Researcher: The target is a DUF7659 family protein from Phascolarctobacterium.

Target sequence: MIYANYDEYEKTNRKAYYEFTKGKIFYAFNLEQLKEGMESIGLNPKETKRVAYLGAGVYIRADEIQNYKKFKDKQRKEFEENMKIYDFAKSAFKSELANHEYCYTMDPYDAINALGYTSDEINNDPLLHKALKTAKKELLDEY

Starting minibinder: MKTRKQILKELIDEVQDEMFDVAQRLLDAGEMGYFSVENIEKEADSDNPDIVLQVRLDRRLKRLKSELQALE

Predicted complex (target, then binder):
Amino acid sequence: MIYANYDEYEKTNRKAYYEFTKGKIFYAFNLEQLKEGMESIGLNPKETKRVAYLGAGVYIRADEIQNYKKFKDKQRKEFEENMKIYDFAKSAFKSELANHEYCYTMDPYDAINALGYTSDEINNDPLLHKALKTAKKELLDEY
Amino acid sequence: MKTRKQILKELIDEVQDEMFDVAQRLLDAGEMGYFSVENIEKEADSDNPDIVLQVRLDRRLKRLKSELQALE
């Protein structure tokens, strides 16, 4: 899917995550929370073979493990696809530069790392290089 | 070069991928994976190597997430 900008991507993906996990995933750190969590995904607490543990208190319906992997892969793939579009990439850099205080530090490092890039990857990609450069200018002009 | 925060996020993703694989193997073998929230540490001595692995991955995942939260 192609998004108008990074903010629309984040809002859509946050909503999609909530909609996917609702009724499928719960957190539990004690027996009471486990019983409540099992009921929240439509399971009787005795149906212990229909739930799987994913670590750090996360439980999922056993029949959703592969669907959850596919969901995460789809979101990553959509981000990568949209970062090939100049206006989306610029909006993503601009958003993360603001979020990581670029106007104070004059250092883009935290912002580009938050999006999953190294400086070398950006410098070797003309579209990303230009998008980052323009995002810096626009953010500073608005400051 | 990657920040400490980005390194932790990548390690968490790697551990999570292993947890997906372990959970699936336990289900395929007719097990439900480890399920007792109160006894997970007691399962470290299990005769099932995938249950032992699940406990070790859980410990590592909790530690990595705690370290990441401390960088906020």

Modeller: All structures and binding effects here are computed estimates that experiments would need to confirm.

Researcher: What does L27Y do in the binder's first helix?

Modeller: It is computed to be favorable, and this mutant becomes the parent sequence. Tyrosine packs against target A62, as leucine does, and its broader ring may cover that spot more fully. Elsewhere, binder K5 gains a salt bridge to target D110, while binder T3 loses a hydrogen bond to target N113.

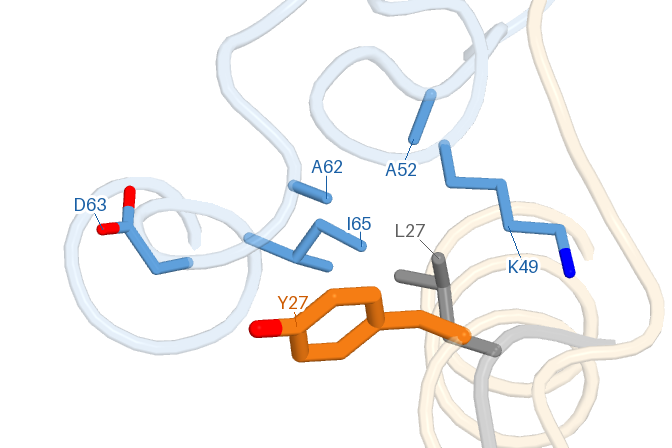
L27Y near target A62, D63 and I65, with the old side chain gray, the new one orange and target residues blue. Throughout, dashed lines are the polar contacts of just the one model drawn; the text goes by what most predictions agree on, which may be fewer bonds.

Researcher: What about S36P in the central loop, with K62R in the second helix?

Modeller: The pair is predicted to stabilize the complex, so both swaps join the parent sequence. Serine only grazes target L31 and L34, whereas proline rests against target Y53. Arginine keeps lysine's contact with target A56 and adds a hydrogen bond to Y53. This mutant alone cannot divide the credit.

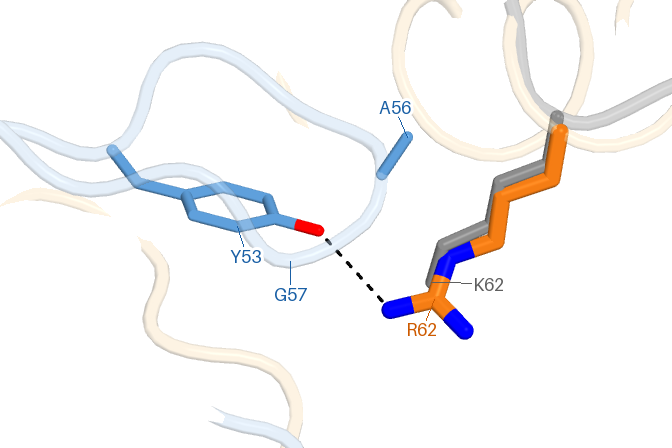
K62R with target Y53, A56 and G57.

Researcher: And F35P, in that same loop?

Modeller: That gives a poorer predicted binder. Phenylalanine lies against target T48, V51, Y53 and Y59, while proline makes no lasting contact. It is probably too short to fill this largely hydrophobic patch.

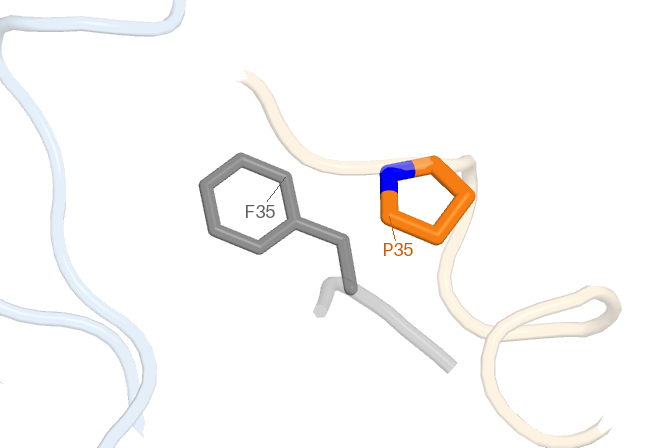
F35P, with the old binder overlaid on the new pose.

Researcher: Suppose R62K restores the lysine while P36 stays.

Modeller: The reversal is computed to be unfavorable. Lysine still touches target A56, but the hydrogen bond to target Y53 disappears. Arginine thus contributes in its own right, probably through the reach of its guanidinium group.

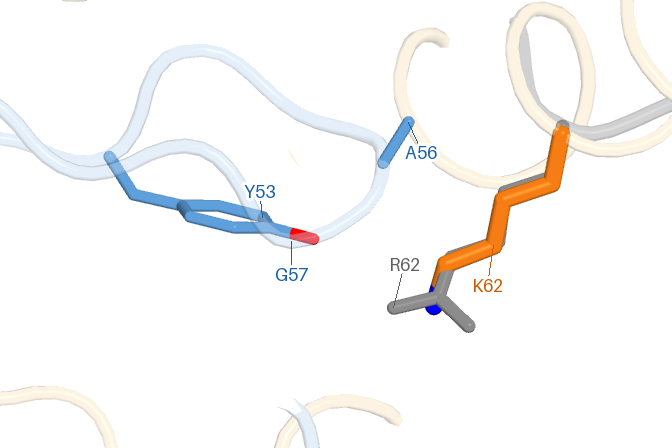
R62K with target Y53, A56 and G57.

Researcher: How does Y27F compare?

Modeller: Predicted binding is essentially unchanged, and the parent sequence keeps tyrosine. Both rings sit against target A62 and D63, suggesting that the ring matters more than the hydroxyl.

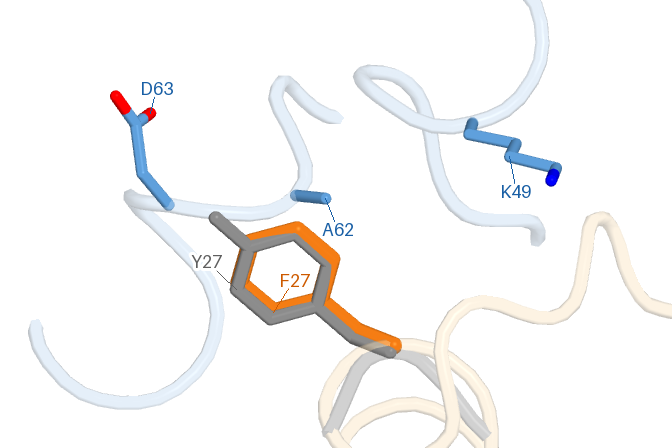
Y27F with target K49, A62 and D63.

Researcher: What happens with Q24K and L61H, one in each helix?

Modeller: Together they are predicted to destabilize the complex greatly. Lysine touches target Q66 but lacks glutamine's hydrogen bond to it. Histidine puts a polar ring where leucine meets target G55 and A56, and binder Q54 and D58 lose hydrogen bonds to the nearby target backbone. Either swap could be responsible.

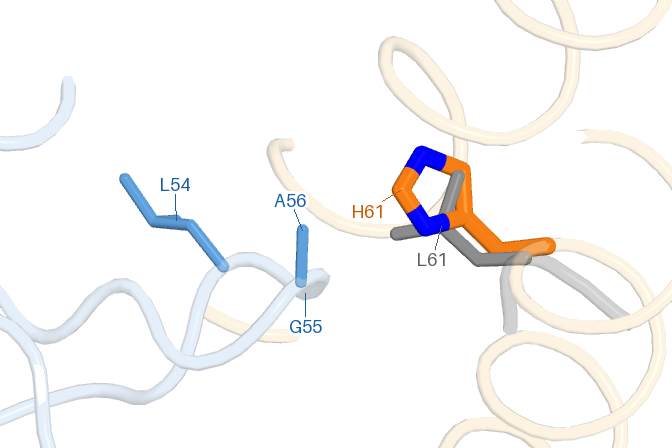
L61H with target L54, G55 and A56.

Researcher: What if F20Y, in the first helix, accompanies Y27F?

Modeller: The computed effect is about neutral, so neither is kept. Y20 retains phenylalanine's packing against target L54, Y68 and K69 and now hydrogen-bonds to target K72, while F27 keeps tyrosine's contacts. The added bond brings no evident gain, perhaps because water competes for it.

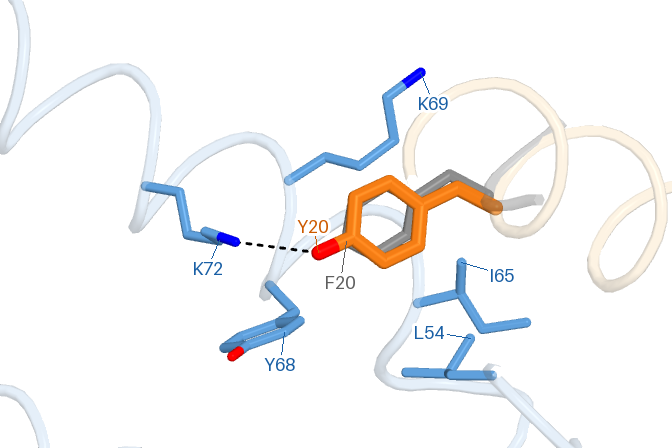
F20Y with target L54, Y68, K69 and K72.

Researcher: How does Q54W fare in the second helix?

Modeller: This mutant is a poorer predicted binder. Tryptophan preserves the hydrogen bond to the backbone of target Y53 and adds packing on that residue. However, binder Y27, G30 and F35 lose contacts with target D63, K49 and T48, respectively. The bulky ring may nudge the binder out of position.

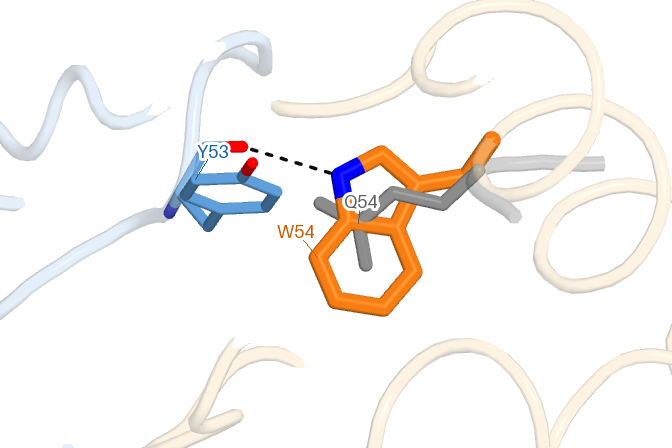
Q54W with target Y53.

Researcher: What about D58N, a turn further along?

Modeller: It is computed to be strongly unfavorable. Asparagine keeps aspartate's hydrogen bonds to target Y53 and the backbone of target A56, so its own contacts don't explain the drop. Binder F35 and R62 both lose their hold on Y53, however. The negative charge may strengthen those bonds or help organize the surrounding side chains.

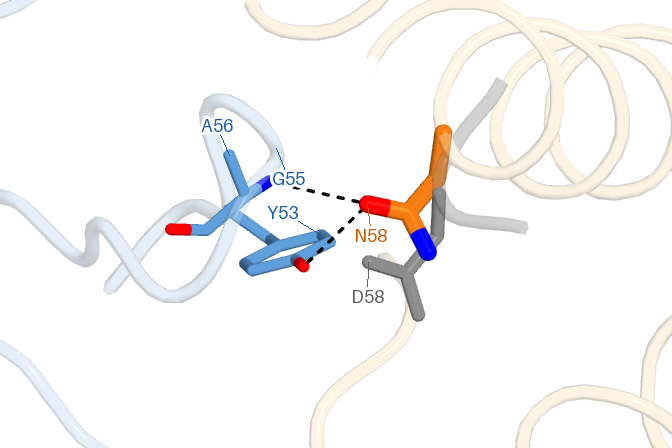
D58N with target Y53, G55 and A56.

Researcher: And Y27F combined with the loop swap E38L?

Modeller: The result is a far poorer predicted binder, with no reliable bound arrangement to inspect. In the parent sequence, Y27 touches target A62 and D63, and E38 touches target L34. Since Y27F alone is neutral, suspicion falls on E38L, though it is not tested separately.

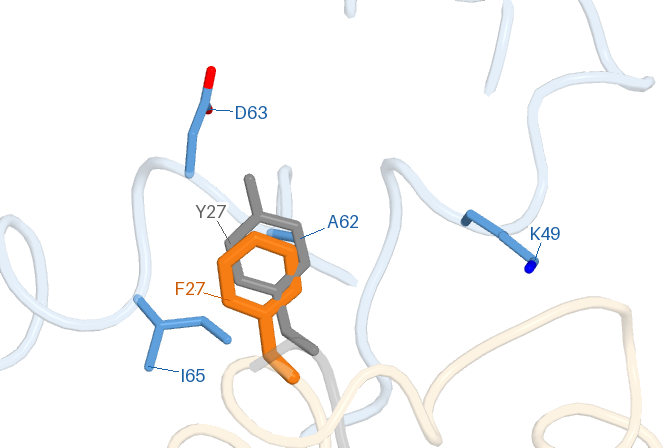
Y27F with target K49, A62, D63 and I65.

Researcher: What do M32L in the loop and D58V do together?

Modeller: They are predicted to destabilize the complex severely, and the binder's placement becomes uncertain. The original methionine rests on target T48. Valine has neither aspartate's charge nor a side chain able to hydrogen-bond to target Y53 and A56. That is a plausible cause, but M32L may contribute.

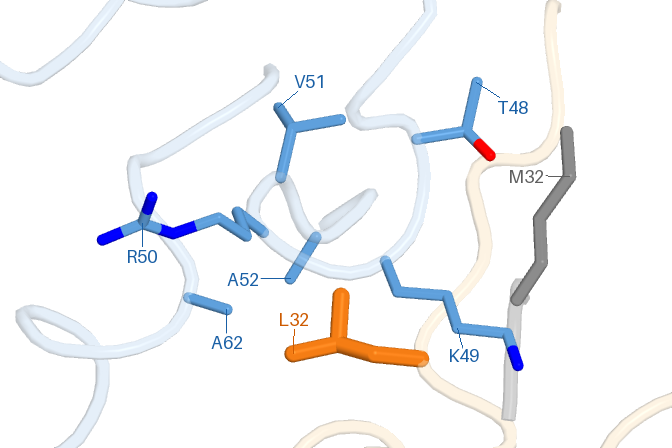
M32L overlaid on the earlier design's pose, with target T48, K49, V51 and A62.

Researcher: Suppose D58N is paired with E31I in the loop.

Modeller: This mutant is computed to be highly unfavorable. Glutamate only brushes target K49, and isoleucine finds no stable partner. N58 again keeps its contacts while binder F35 slips off target Y53. D58N alone causes a large drop, so the effect of E31I is unclear.

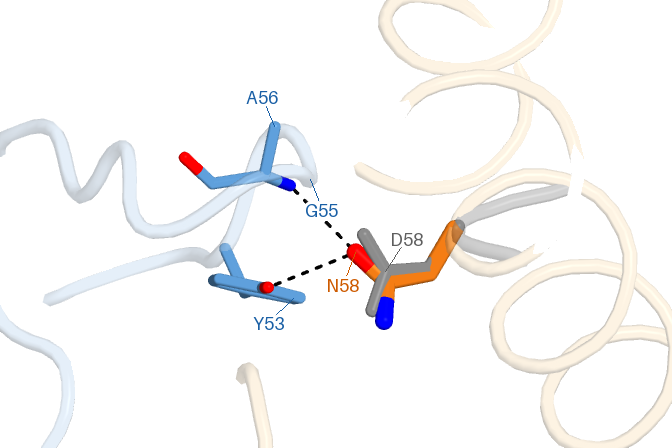
D58N with target Y53, G55 and A56.

Researcher: What does F35T do?

Modeller: Threonine makes a poorer predicted binder. Phenylalanine's packing on target T48, V51, Y53 and Y59 shrinks to a faint touch on Y59. As with proline, a small side chain seems to leave the patch unfilled.

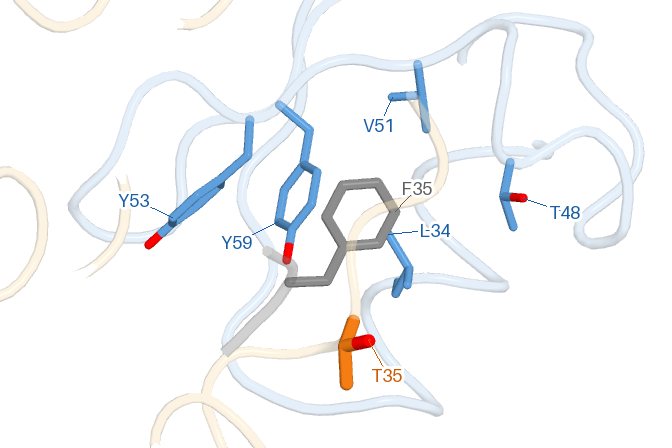
F35T with target T48, V51, Y53 and Y59.

Researcher: How about F20Y with L61F?

Modeller: The combination is predicted to destabilize the complex. Y20 again hydrogen-bonds to target K72. F61 touches target A56 but loses leucine's contact with target G55, and binder M19 leaves target L54. Because F20Y is tolerated alongside Y27F, a poorly fitting ring at position 61 is the likelier cause.

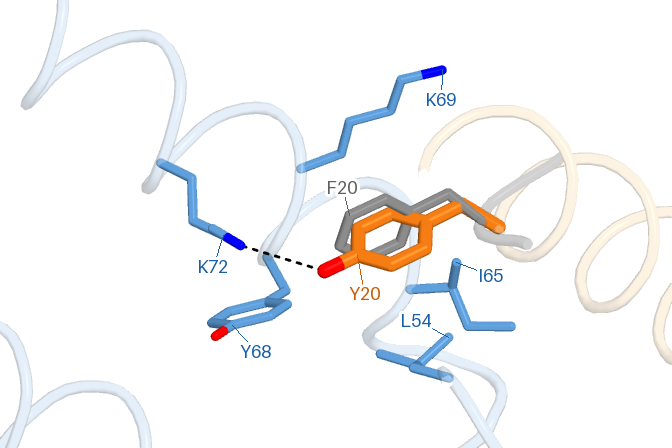
F20Y with target L54, Y68, K69 and K72.

Researcher: And A23P, within the first helix?

Modeller: Its computed effect is very unfavorable. Both alanine and proline only skim target A52, Y53, L54 and I65. Proline cannot donate a backbone hydrogen bond, so it probably distorts the helix, which would fit binder Q24 losing its bond to target Q66.

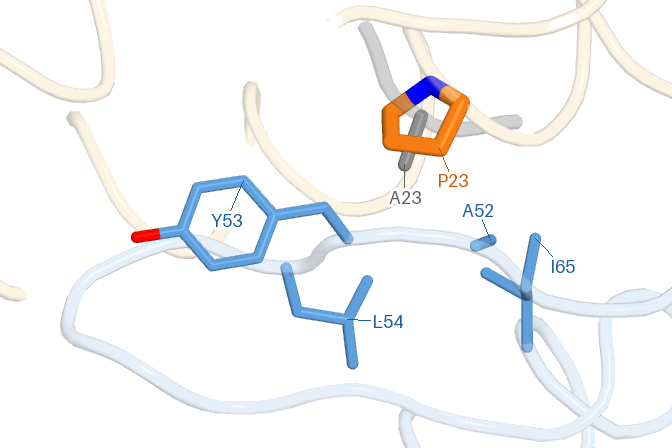
A23P with target A52, Y53, L54 and I65.

Researcher: What comes of M32Y and P36Y in the loop?

Modeller: The double mutant is a poorer predicted binder. Y32 trades methionine's contact with target T48 for target K49 and V51, while Y36 packs on target Y53 as proline does. Binder F35 loses Y53, and binder Y27 loses target D63. The added rings may crowd their neighbors, but neither can be singled out.

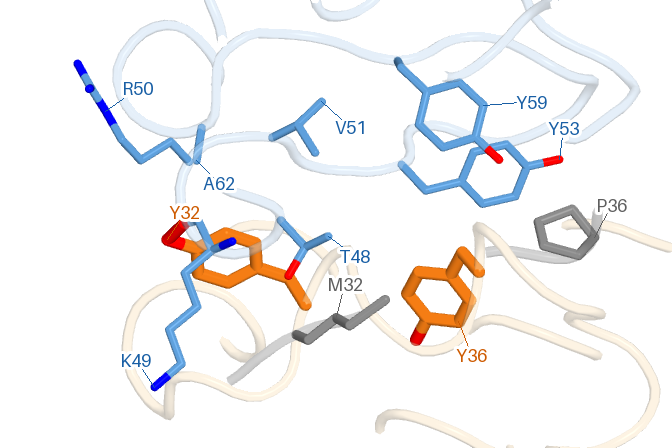
M32Y and P36Y with target T48, K49, V51 and Y53.

Researcher: What does F20I do?

Modeller: It is predicted to stabilize the complex and enters the parent sequence. Isoleucine keeps contact with target Y68 and K69 but gives up target L54 and K72. Binder D13 gains salt bridges to target K72 and R76, and binder Q6 bonds to the backbone of target N113, although binder Q24 loses its hydrogen bond. A smaller side chain may let the helix settle in a way that neither aromatic ring allows.

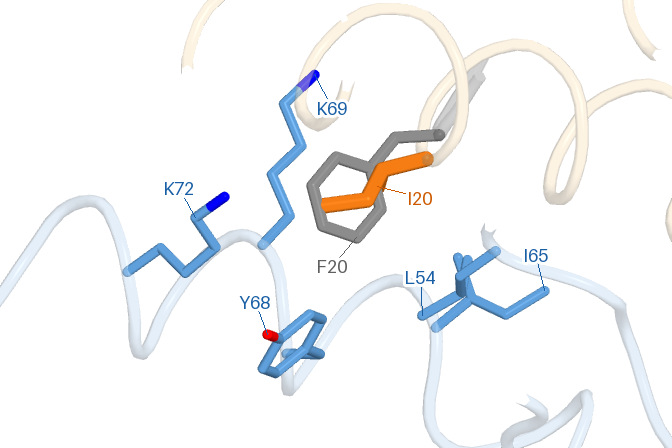
F20I with target L54, Y68, K69 and K72.

Researcher: And K2S, at the binder's N-terminus?

Modeller: Serine gives a much poorer predicted binder. Lysine packs on target T118 and makes a backbone hydrogen bond with target Y109, whereas serine touches target D110 instead. Binder M1 and T3 also lose their hold on Y109, and T3 its bond to target N113. The long side chain probably keeps this segment aligned.

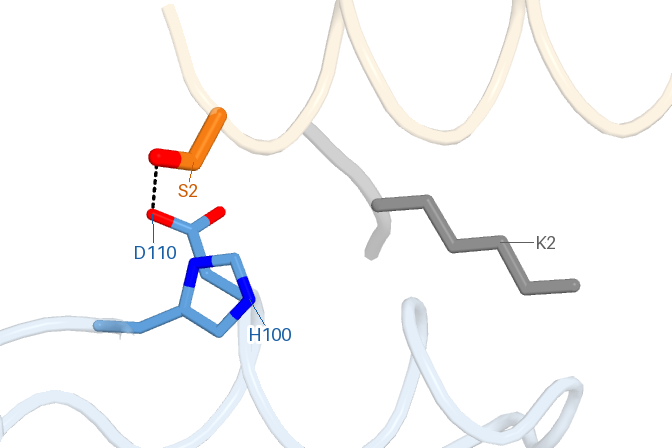
K2S with target H100 and D110, the old binder overlaid on the new pose.

Researcher: Which design comes out best overall?

Modeller: The one carrying F20I, L27Y, S36P and K62R. It is a far better predicted binder than the start, with a confidently modelled interface.

Final sequence: MKTRKQILKELIDEVQDEMIDVAQRLYDAGEMGYFPVENIEKEADSDNPDIVLQVRLDRRLRRLKSELQALE

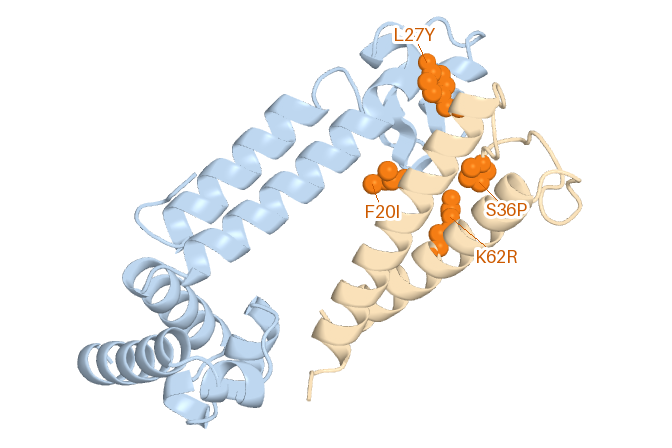
The final complex, with the target pale blue, the binder pale orange and side chains that differ from the start as orange spheres.

Researcher: So what does this target want from a binder?

Modeller: The predictions favor a close fit around target Y53 through A56. On the binder, that means aspartate at 58 and arginine at 62 for hydrogen bonding, with glutamine at 54 and leucine at 61 alongside. Phenylalanine at 35 fills the patch at target T48, V51, Y53 and Y59. Proline at 36 fits beside it, though its separate benefit is unproven.

Along the binder's first helix, they favor an aromatic ring at 27 against target A62 and D63, and the more compact isoleucine at 20 against target Y68 and K69. Acidic binder residues D13, D17 and D21 complement target K69, K72 and R76. Lysine at 2 appears to secure the binder's N-terminus near target Y109 and N113.

The predictions argue against removing the charge at 58, shortening the side chains at 2, 35 or 62, and putting tryptophan at 54 or proline at 23. Rings at 61, tyrosines at 32 and 36, and leucine at 38 are also suspect, although that evidence comes only from paired swaps.